The target is large ribosomal subunit protein uL18 from Lachnoclostridium phytofermentans, possibly a single domain of it.

Target sequence: MVKKVNKSEVRIKKHNRIRNRFSGTPTRPRLAVFRSNNHMYAQIIDDTVGNTLVSASTLEKGVKAELEKTNDVAAAAMLGTVIAKKALEKGITTVVFDRGGFIYQGKVQALAEAAREAGLNF

Starting antibody Fv, heavy chain (HC) and light chain (LC), each numbered sequentially: VH: QVQLVESGGGVVQPGRSLRLSCASSGFTLRKYQIHWVRQPPGKGLEWVAFITPVLDEKYYSDSVKGRFTISRDNSKNTVYLQMNSLRAEDTALYYCARLVKYEGGGGGLDYWGQGTLVTVSS VL: EIVLTQSPSSLSASVQDRVTITCRASQVISDALAWFQQKPGKAPKLLIYAASNLQSGVPSRFRGSGSGTDFTLTISSLQPEDFATYYCQQNLFLPWTFGGGTKVDIK

Backbone model:
């Protein structure tokens, strides 16, 4: 019987190893990405004190109103733009991107590219 | 080869205006942040403004906010700094610089022009 | 606004000396610090970004270290072309700010 690999467990384990490397040194604020079935979420976190500095999601009325769907590539790009603008409004220009163990393509790539195009440095 | 060339500096009276140009070559201008940094004669460096890639959002130091406007014309590969209501303390060598696109987190201003001198005196 | 205090403001050194320049930030800036070299009449040249990463084309005798608030630029064996003014710059928070500079002169 071929053992089925639980992709969620593998992704969580991979993500934890990346986060451990970042938390072991003074690091820049961390742009973290995660998803639910219907929505996407982004946060910029100060790991030195455990605070979220800014956050955005496709649940927000202003974001949701601009989208046909809240979980596709276009939604990811919009979220990237929104989180970057919020960061810059608070004067935060430079982050480290935490893709949550996801491969850098599709929605994750679209979010990151839009955030950079909106002026976030990473 | 990446190149930035500033022009448009000169001697002007207080209260007058100048427009600086930053001509770019060797890279796709709309994909990069462009910053203006100035250096008064014999003094250190002061950040002035930047324009974001693609979306052209604009950010200014407090010393120039409301008086200076950064802009970009991608068809001419040029970034501008419109300087209004000039003051003696605006006297400086004005550089434009590109923020490098960086993998692995955060870049720096990797290419600078030679600068263009603005002298504000009566 | 984040103030960067460089130390010393100037120093004299001989070729092949080890030179150490410090930059202290008024608040925590993680590793979001760059080092620039500037020679008279020239634009600044990026040496180090993100506190410790050597910019392409910069000699390996330059080394950046530190994080948080305390940062160091070290030149392990000073060469004739290294006599210049050095600036640190933070790029975590707007406005981006530069240190006051450290002039390295020939002894």
């Amino acid at each position: 019987m071929v053992k089925k690999v639980n992709k969620s467990e593998v992704r969580i384990k991979k993500h934890n190893r990346i986060r451990n490397r970042f938390s072991g040194t003074p690091t820049r604020p961390r742009l973290a990405v995660f998803r639910s079935n219907n929505h996407m979420y982004a946060q910029i976190i100060d790991d030195t004190v455990g605070n979220t500095l800014v956050s955005a999601s496709t649940l927000e009325k202003g974001v949701k109103a601009e989208l046909e769907k809240t979980n596709d590539v276009a939604a990811a790009a919009m979220l990237g733009t929104v989180i970057a603008k919020k960061a810059l409004e608070k004067g935060i220009t430079t982050v480290v991107f935490d893709r949550g163990g996801f491969i850098y393509q599709g929605k994750v790539q679209a979010l990151a590219e839009a955030a950079r195009e909106a002026g976030l440095n990473f | 080869q990446v190149q930035l060339v500033e022009s448009g500096g000169g001697v002007v009276q207080p209260g007058r205006s100048l427009r600086l140009s930053c001509a770019s070559s060797g890279f796709t201008l709309r994909k990069y942040q462009i910053h203006w940094v100035r250096q008064p004669p014999g003094k250190g460096l002061e950040w002035v403004a930047f324009i974001t890639p693609v979306l052209d959002e604009k950010y200014y130091s407090d010393s120039v906010k409301g008086r200076f406007t950064i802009s970009r014309d991608n068809s001419k590969n040029t970034v501008y700094l419109q300087m209004n209501s000039l003051r003696a303390e605006d006297t400086a060598l004005y550089y434009c610089a590109r923020l490098v696109k960086y993998e692995g987190g955060g870049g720096g201003l990797d290419y600078w022009g030679q600068g263009t001198l603005v002298t504000v005196s009566s | 606004e984040i103030v960067l205090t460089q130390s010393p403001s100037s120093l004299s050194a001989s070729v092949q000396d080890r030179v150490t320049i410090t930059c202290r930030a008024s608040q925590v800036i993680s590793d979001a610090l760059a080092w620039f070299q500037q020679k008279p009449g020239k634009a600044p040249k990026l040496l180090i970004y993100a506190a410790s990463n050597l910019q392409s084309g910069v000699p390996s005798r330059f080394r950046g270290s530190g994080s948080g608030t305390d940062f160091t630029l070290t030149i392990s064996s000073l060469q004739p072309e290294d006599f210049a003014t050095y600036y640190c710059q933070q790029n975590l928070f707007l406005p981006w700010t530069f240190g006051g500079g450290t002039k390295v002169d020939i002894k």

Every structure and every binding outcome below comes from computed predictions, not from measurement.

The first variant combined LC Ser30→Ala in CDR-L1 with LC Asn91→Asp in CDR-L3. Predicted affinity increased, and both substitutions were carried forward. Ser30 had used its side chain to hydrogen-bond the backbone of the target's Thr27 while resting against Thr27 and Arg28. Ala30 kept the packing but lost the hydrogen bond. Position 91 went on bonding Thr93 and Thr94 through its own backbone, as before. Further away, HC Gln33 gained a hydrogen bond to the target's Asn121 and HC Lys101 settled against the same residue, while HC Gly105 and Gly107 lost backbone hydrogen bonds to Arg28 and Asn121. These mixed exchanges don't explain the gain, nor do they show which substitution produced it.

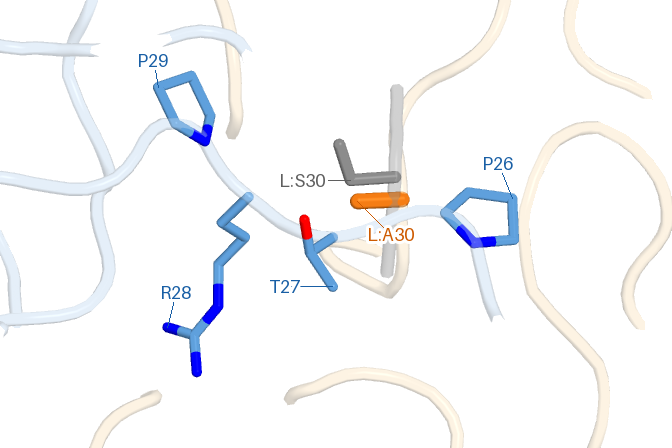
LC Ser30→Ala near target residues Pro26, Thr27, Arg28 and Pro29, with the old side chain in gray, the new one in orange and the target in blue. Here and below, any dashes link polar atoms that lie close in one sampled model; the description keeps to bonds found in a majority of the models.

Next came HC Gly106→Ala in CDR-H3 plus LC Leu92→Phe in CDR-L3. Computed binding went down sharply, so neither was kept. In the best design so far, Gly106 made only marginal contact with the target's Arg28. Leu92 did much more: its side chain packed against Arg28, Pro29 and Thr94, and its backbone hydrogen-bonded Thr93. The model could not place either new residue with confidence, so there are no new contacts to compare. Phe is bulkier than Leu and may not have fitted the same space, but the pair was never separated.

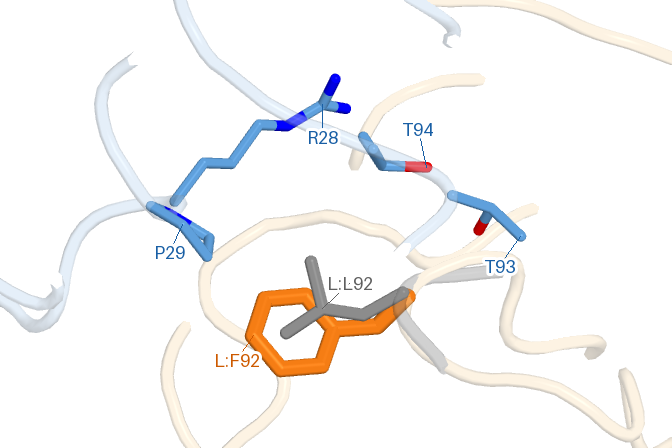
LC Leu92→Phe, with target residues Arg28, Pro29, Thr93 and Thr94.

HC Tyr59→Val, in CDR-H2, was much less likely to bind, by the model, and was dropped. Tyr59 had packed against the target's Leu88. Val59 had no reliable position at the interface. Val is smaller and has no aromatic ring, so it probably offered Leu88 too little surface.

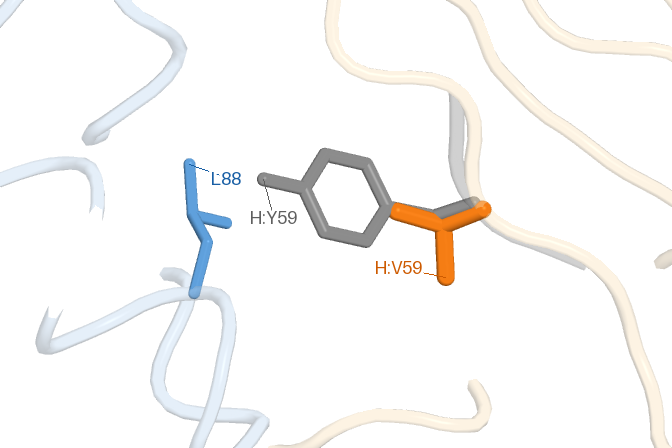
HC Tyr59→Val beside target residue Leu88, with the variant laid onto the earlier design's pose.

The following variant joined HC Leu55→Phe in CDR-H2 to HC Gly106→Arg in CDR-H3. It was predicted to diminish binding by a wide margin, and the best design so far stayed in place. Leu55 had packed on the target's Ala118, while Gly106 only brushed Arg28. Neither replacement could be located confidently. Both substitutions added bulk, which this part of the interface may not accommodate, though the result can't be assigned to one of them.

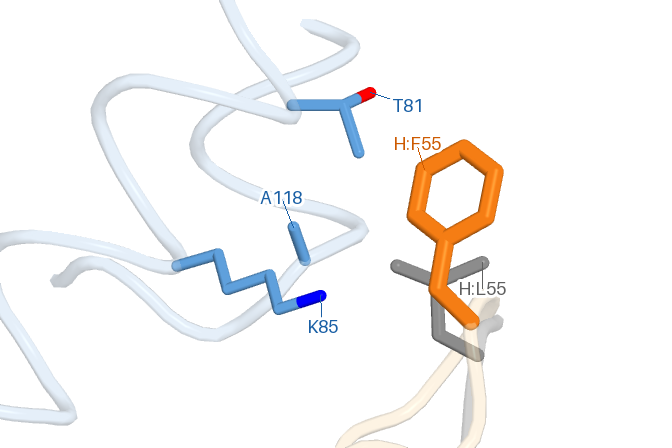
HC Leu55→Phe, with target residues Thr81, Lys85 and Ala118.

With HC Val54→Thr, also in CDR-H2, predicted affinity decreased, though not drastically, and Val54 was retained. Val54 had packed against the target's Glu117, whereas Thr54 kept only a faint contact with it. The two side chains are similar in size, but Thr is more polar. The weaker packing suggests that position 54 works mainly through its nonpolar surface, here probably against the carbon portion of Glu117.

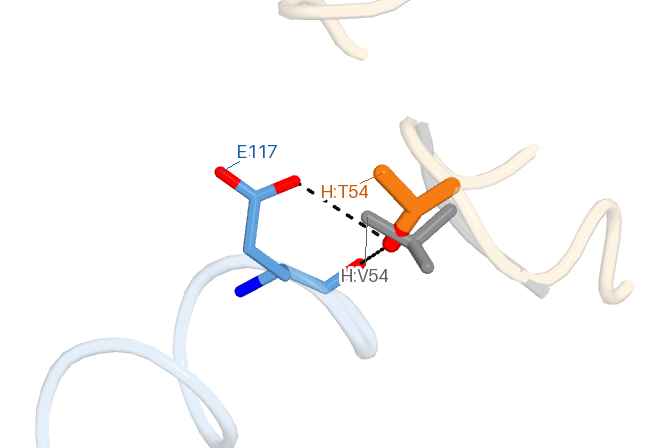
HC Val54→Thr at target residue Glu117.

HC Leu99→Phe, in CDR-H3, also lowered computed binding by a plain margin and was not carried forward. Leu99 had been only lightly in contact with the target's Asn121, and Phe99 packed against it more fully. Elsewhere, LC Val28 picked up packing on Pro26, while LC Leu92 lost its packing on Arg28. A closer local contact therefore came with a worse prediction, and the contacts don't settle why.

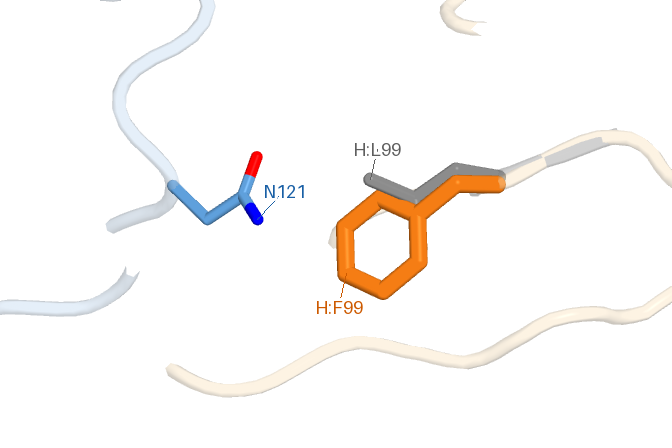
HC Leu99→Phe beside target residue Asn121, with the old binder laid onto the new pose.

A different CDR-H3 position was changed in HC Gly105→Tyr. The variant was far less likely to bind, by the model, so Gly105 remained. Gly105 had only grazed the target's Arg28 and Phe122. Tyr105 looked busier: its side chain hydrogen-bonded Arg21 and packed against Arg21, Arg28 and Val96. Around it, HC Leu99 packed on Asn121, HC Gly104 formed a backbone pairing with Phe97, and HC Gly107 regained a backbone hydrogen bond to Asn121. In exchange, HC Gln33 lost its hydrogen bond to Asn121, HC Lys101 its packing there, and LC Leu92 its packing on Arg28. The large aromatic ring may have forced a less favorable rearrangement; the number of new contacts was clearly no guide to the outcome.

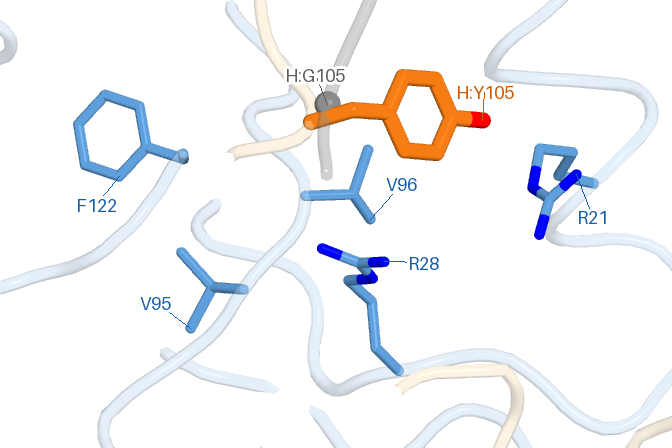
HC Gly105→Tyr near target residues Arg21, Arg28, Val95, Val96 and Phe122, with the old binder laid onto the new pose.

HC Pro53→Arg returned to CDR-H2. Computed binding fell heavily, and Pro53 was kept. Pro53 had packed against the target's Glu117. Arg might seem a natural partner for that negative charge, but the model gave Arg53 no dependable placement, and no salt bridge can be claimed. The longer, charged side chain may simply have been a poor substitute for a compact nonpolar one.

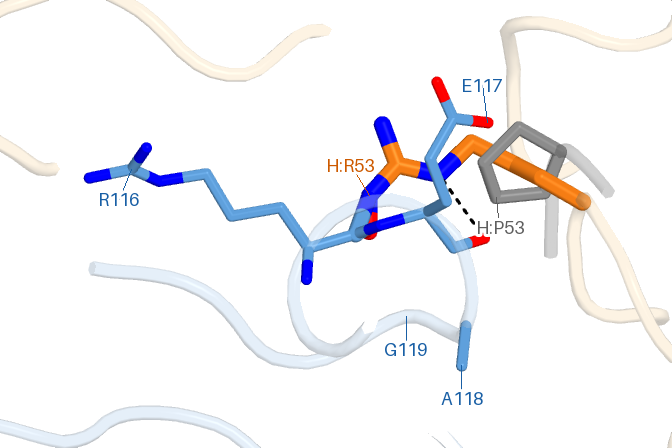
HC Pro53→Arg, with target residues Arg116, Glu117, Ala118 and Gly119.

HC Thr52→Leu, in the same loop, was predicted to diminish binding greatly and was set aside. Thr52 had packed on the target's Ala118 and Gly119, two very small residues. Leu52 could not be positioned confidently. It is larger than Thr, so crowding is a reasonable inference.

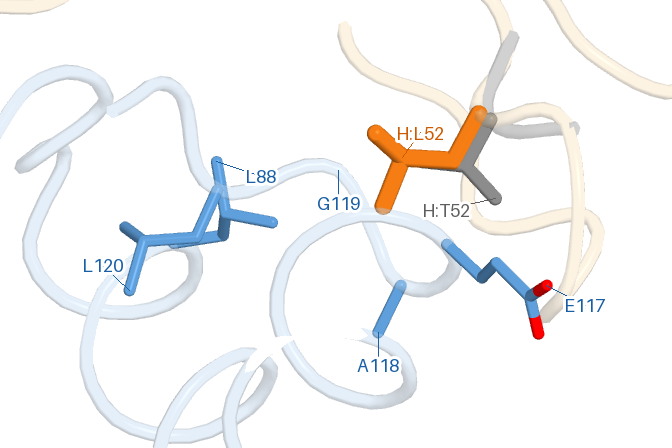
HC Thr52→Leu around target residues Leu88, Glu117, Ala118, Gly119 and Leu120, with the variant laid onto the earlier design's pose.

Another CDR-H2 variant paired HC Phe50→Leu with HC Thr52→Ala. Predicted affinity decreased severely, leaving the best design so far unchanged. Phe50 had made slight contact with the target's Leu88, and Thr52 had packed on Ala118 and Gly119. Neither new side chain had a trustworthy pose. Both are smaller than the originals and may have left contact surface unfilled, but the two effects can't be told apart.

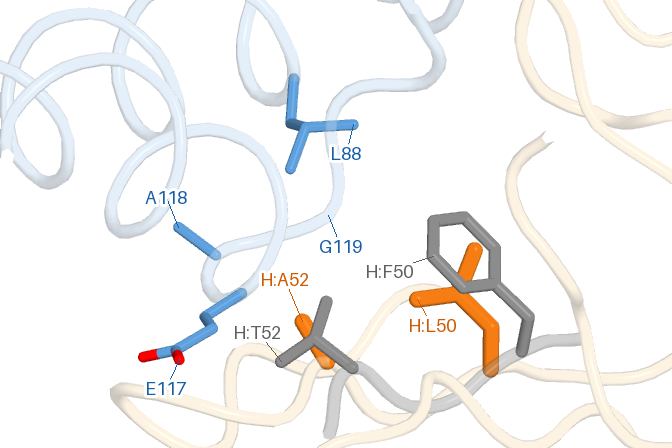
HC Phe50→Leu and Thr52→Ala, with target residues Leu88, Glu117, Ala118 and Gly119.

HC Gly105→Lys was then tried in CDR-H3. It was predicted to boost binding, and Lys105 was carried forward. Where Gly105 had only skimmed Arg28 and Phe122, Lys105 hydrogen-bonded the target's Arg28 through its backbone. Nearby, HC Lys101 exchanged its packing on Asn121 for a hydrogen bond to that residue. Since the new bond at position 105 belongs to the backbone, the benefit probably didn't depend on lysine's charge.

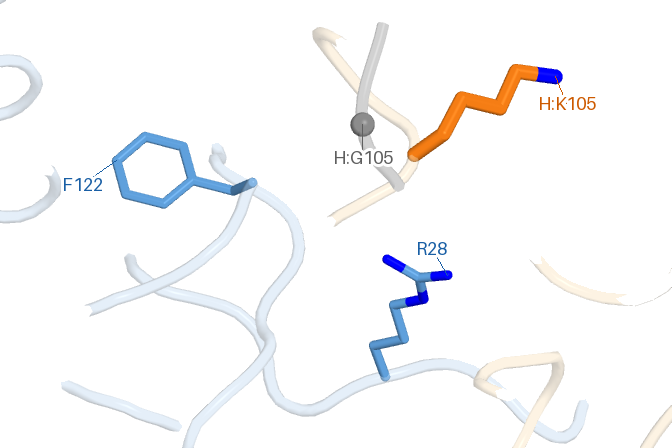
HC Gly105→Lys near target residues Arg28 and Phe122.

The next variant put HC Gly106→Leu in CDR-H3 together with LC Leu94→His in CDR-L3. It was much less likely to bind, by the model, and neither substitution was kept. Gly106 had made light contact with the target's Arg28, Thr94, Asn121 and Phe122. Leu94 had packed on Gly91 and Thr93 and paired with Gly91 backbone to backbone. Both new residues lacked a confident position. His is more polar than Leu and may suit that packing less well, but the change at Gly106 could equally be responsible.

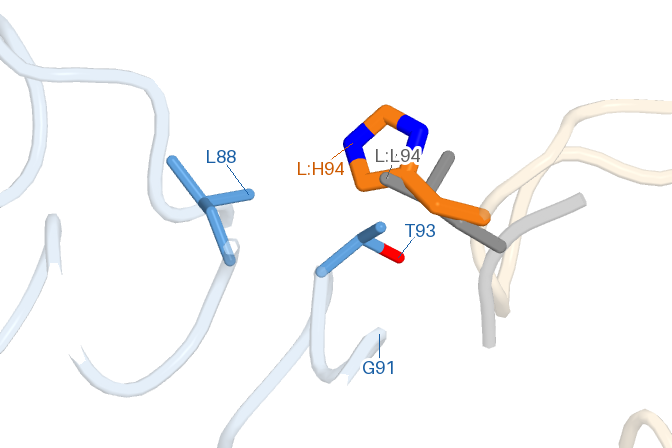
LC Leu94→His, with target residues Leu88, Gly91 and Thr93.

HC Lys31→Asp, in CDR-H1, produced a large drop in computed binding, and Lys31 stayed. Neither Lys31 nor Asp31 held a steady contact with the target. The differences appeared elsewhere: HC Leu55 packed on Ala118, HC Glu103 formed a salt bridge with Arg116, and HC Gly107 bonded Asn121 through its backbone. HC Gln33 lost its hydrogen bond to Asn121, while HC Lys101 lost both its packing on Arg116 and its hydrogen bond to that residue's backbone. Reversing the charge at position 31 may have had an indirect effect, but the contacts don't establish how.

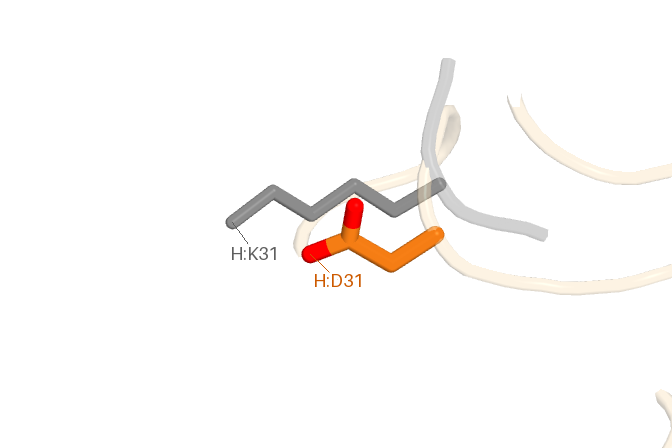
HC Lys31→Asp, a position with no target residue close enough to be drawn.

HC Lys101→Ile plus HC Lys105→Leu changed two CDR-H3 positions at once. Predicted affinity increased, and both were carried forward. Lys101 had hydrogen-bonded the backbones of the target's Arg116 and Leu120, bonded Asn121, and packed on Arg116. Ile101 gave all that up for packing on Asn121. Leu105 preserved the backbone hydrogen bond to Arg28. Removing a positive charge beside Arg116 may have helped, although the two contributions weren't isolated.

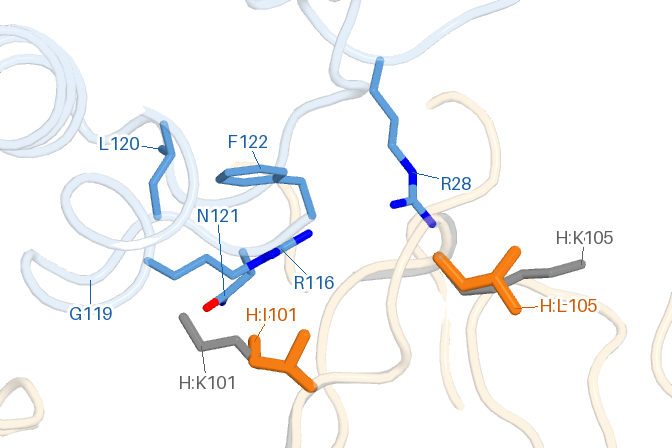
HC Lys101→Ile and Lys105→Leu, with target residues Arg28, Arg116, Gly119, Leu120, Asn121 and Phe122.

LC Leu92→Asn plus LC Leu94→Ile altered CDR-L3. Computed binding went down by a large margin, and both leucines were retained. Leu92 had packed on the target's Arg28, Pro29 and Thr94 while its backbone bonded Thr93; Leu94 had packed on Gly91 and Thr93 and paired with Gly91's backbone. Neither replacement was placed confidently. Asn is more polar than Leu and may have weakened the packing at 92, but the joint change leaves the share of each unknown.

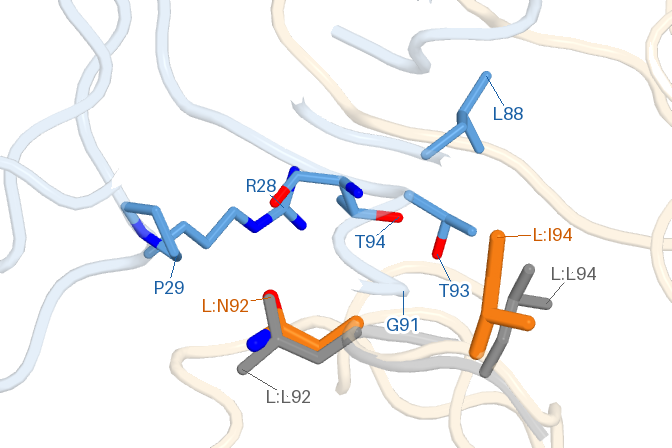
LC Leu92→Asn and Leu94→Ile near target residues Arg28, Pro29, Leu88, Gly91, Thr93 and Thr94, with the variant laid onto the earlier design's pose.

The best design overall carries LC Ser30→Ala and Asn91→Asp with HC Lys101→Ile and Gly105→Leu, the last reached by way of Lys. Its predicted affinity is far higher than that of the starting design.

Final design: VH: QVQLVESGGGVVQPGRSLRLSCASSGFTLRKYQIHWVRQPPGKGLEWVAFITPVLDEKYYSDSVKGRFTISRDNSKNTVYLQMNSLRAEDTALYYCARLVIYEGLGGGLDYWGQGTLVTVSS VL: EIVLTQSPSSLSASVQDRVTITCRASQVIADALAWFQQKPGKAPKLLIYAASNLQSGVPSRFRGSGSGTDFTLTISSLQPEDFATYYCQQDLFLPWTFGGGTKVDIK

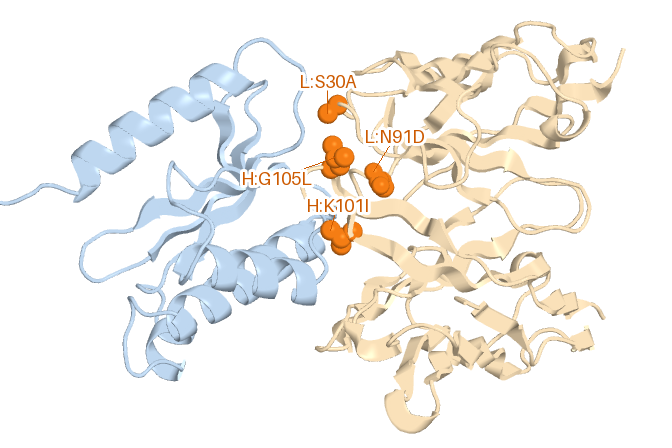
The whole final complex, with the target in pale blue, the binder in pale orange and the side chains that differ from the start as orange spheres.

For this target, the predictions favor a compact, well-matched CDR-H2. Tyr59 should keep its aromatic surface against Leu88, and Val54 and Pro53 their nonpolar packing on Glu117. Thr52 suits the small Ala118 and Gly119; Leu failed there alone, and Ala failed alongside a change at Phe50. Leu55 and Phe50 are best left alone, though each was tested only in a pair.

In CDR-L3, Leu92 and Leu94 combine nonpolar packing with backbone hydrogen bonds along residues 91 to 94 of the target. Every variant that changed them fared far worse in the predictions, always with a second substitution present. The same caution applies to HC Gly106, where Ala, Arg and Leu each appeared in a poor pair; keeping glycine is the safer choice.

CDR-H3 offers more room for change, but selectively. Position 105 accepted Lys and then Leu, both with a backbone bond to Arg28, but not Tyr. Ile101 is favored as part of its pair, while Leu99 should not become Phe. HC Lys31 deserves keeping despite its lack of direct contact. HC Glu57, which forms a salt bridge with Lys85, LC Asp31, which forms one with Arg28, and HC Gln33 and LC Trp96, which hydrogen-bond the target, were never substituted. Their contacts argue for preserving them, but their importance remains untested. Above all, avoid judging a substitution by contact count alone: Phe99 and Tyr105 both gained local contacts and were still predicted to bind less well.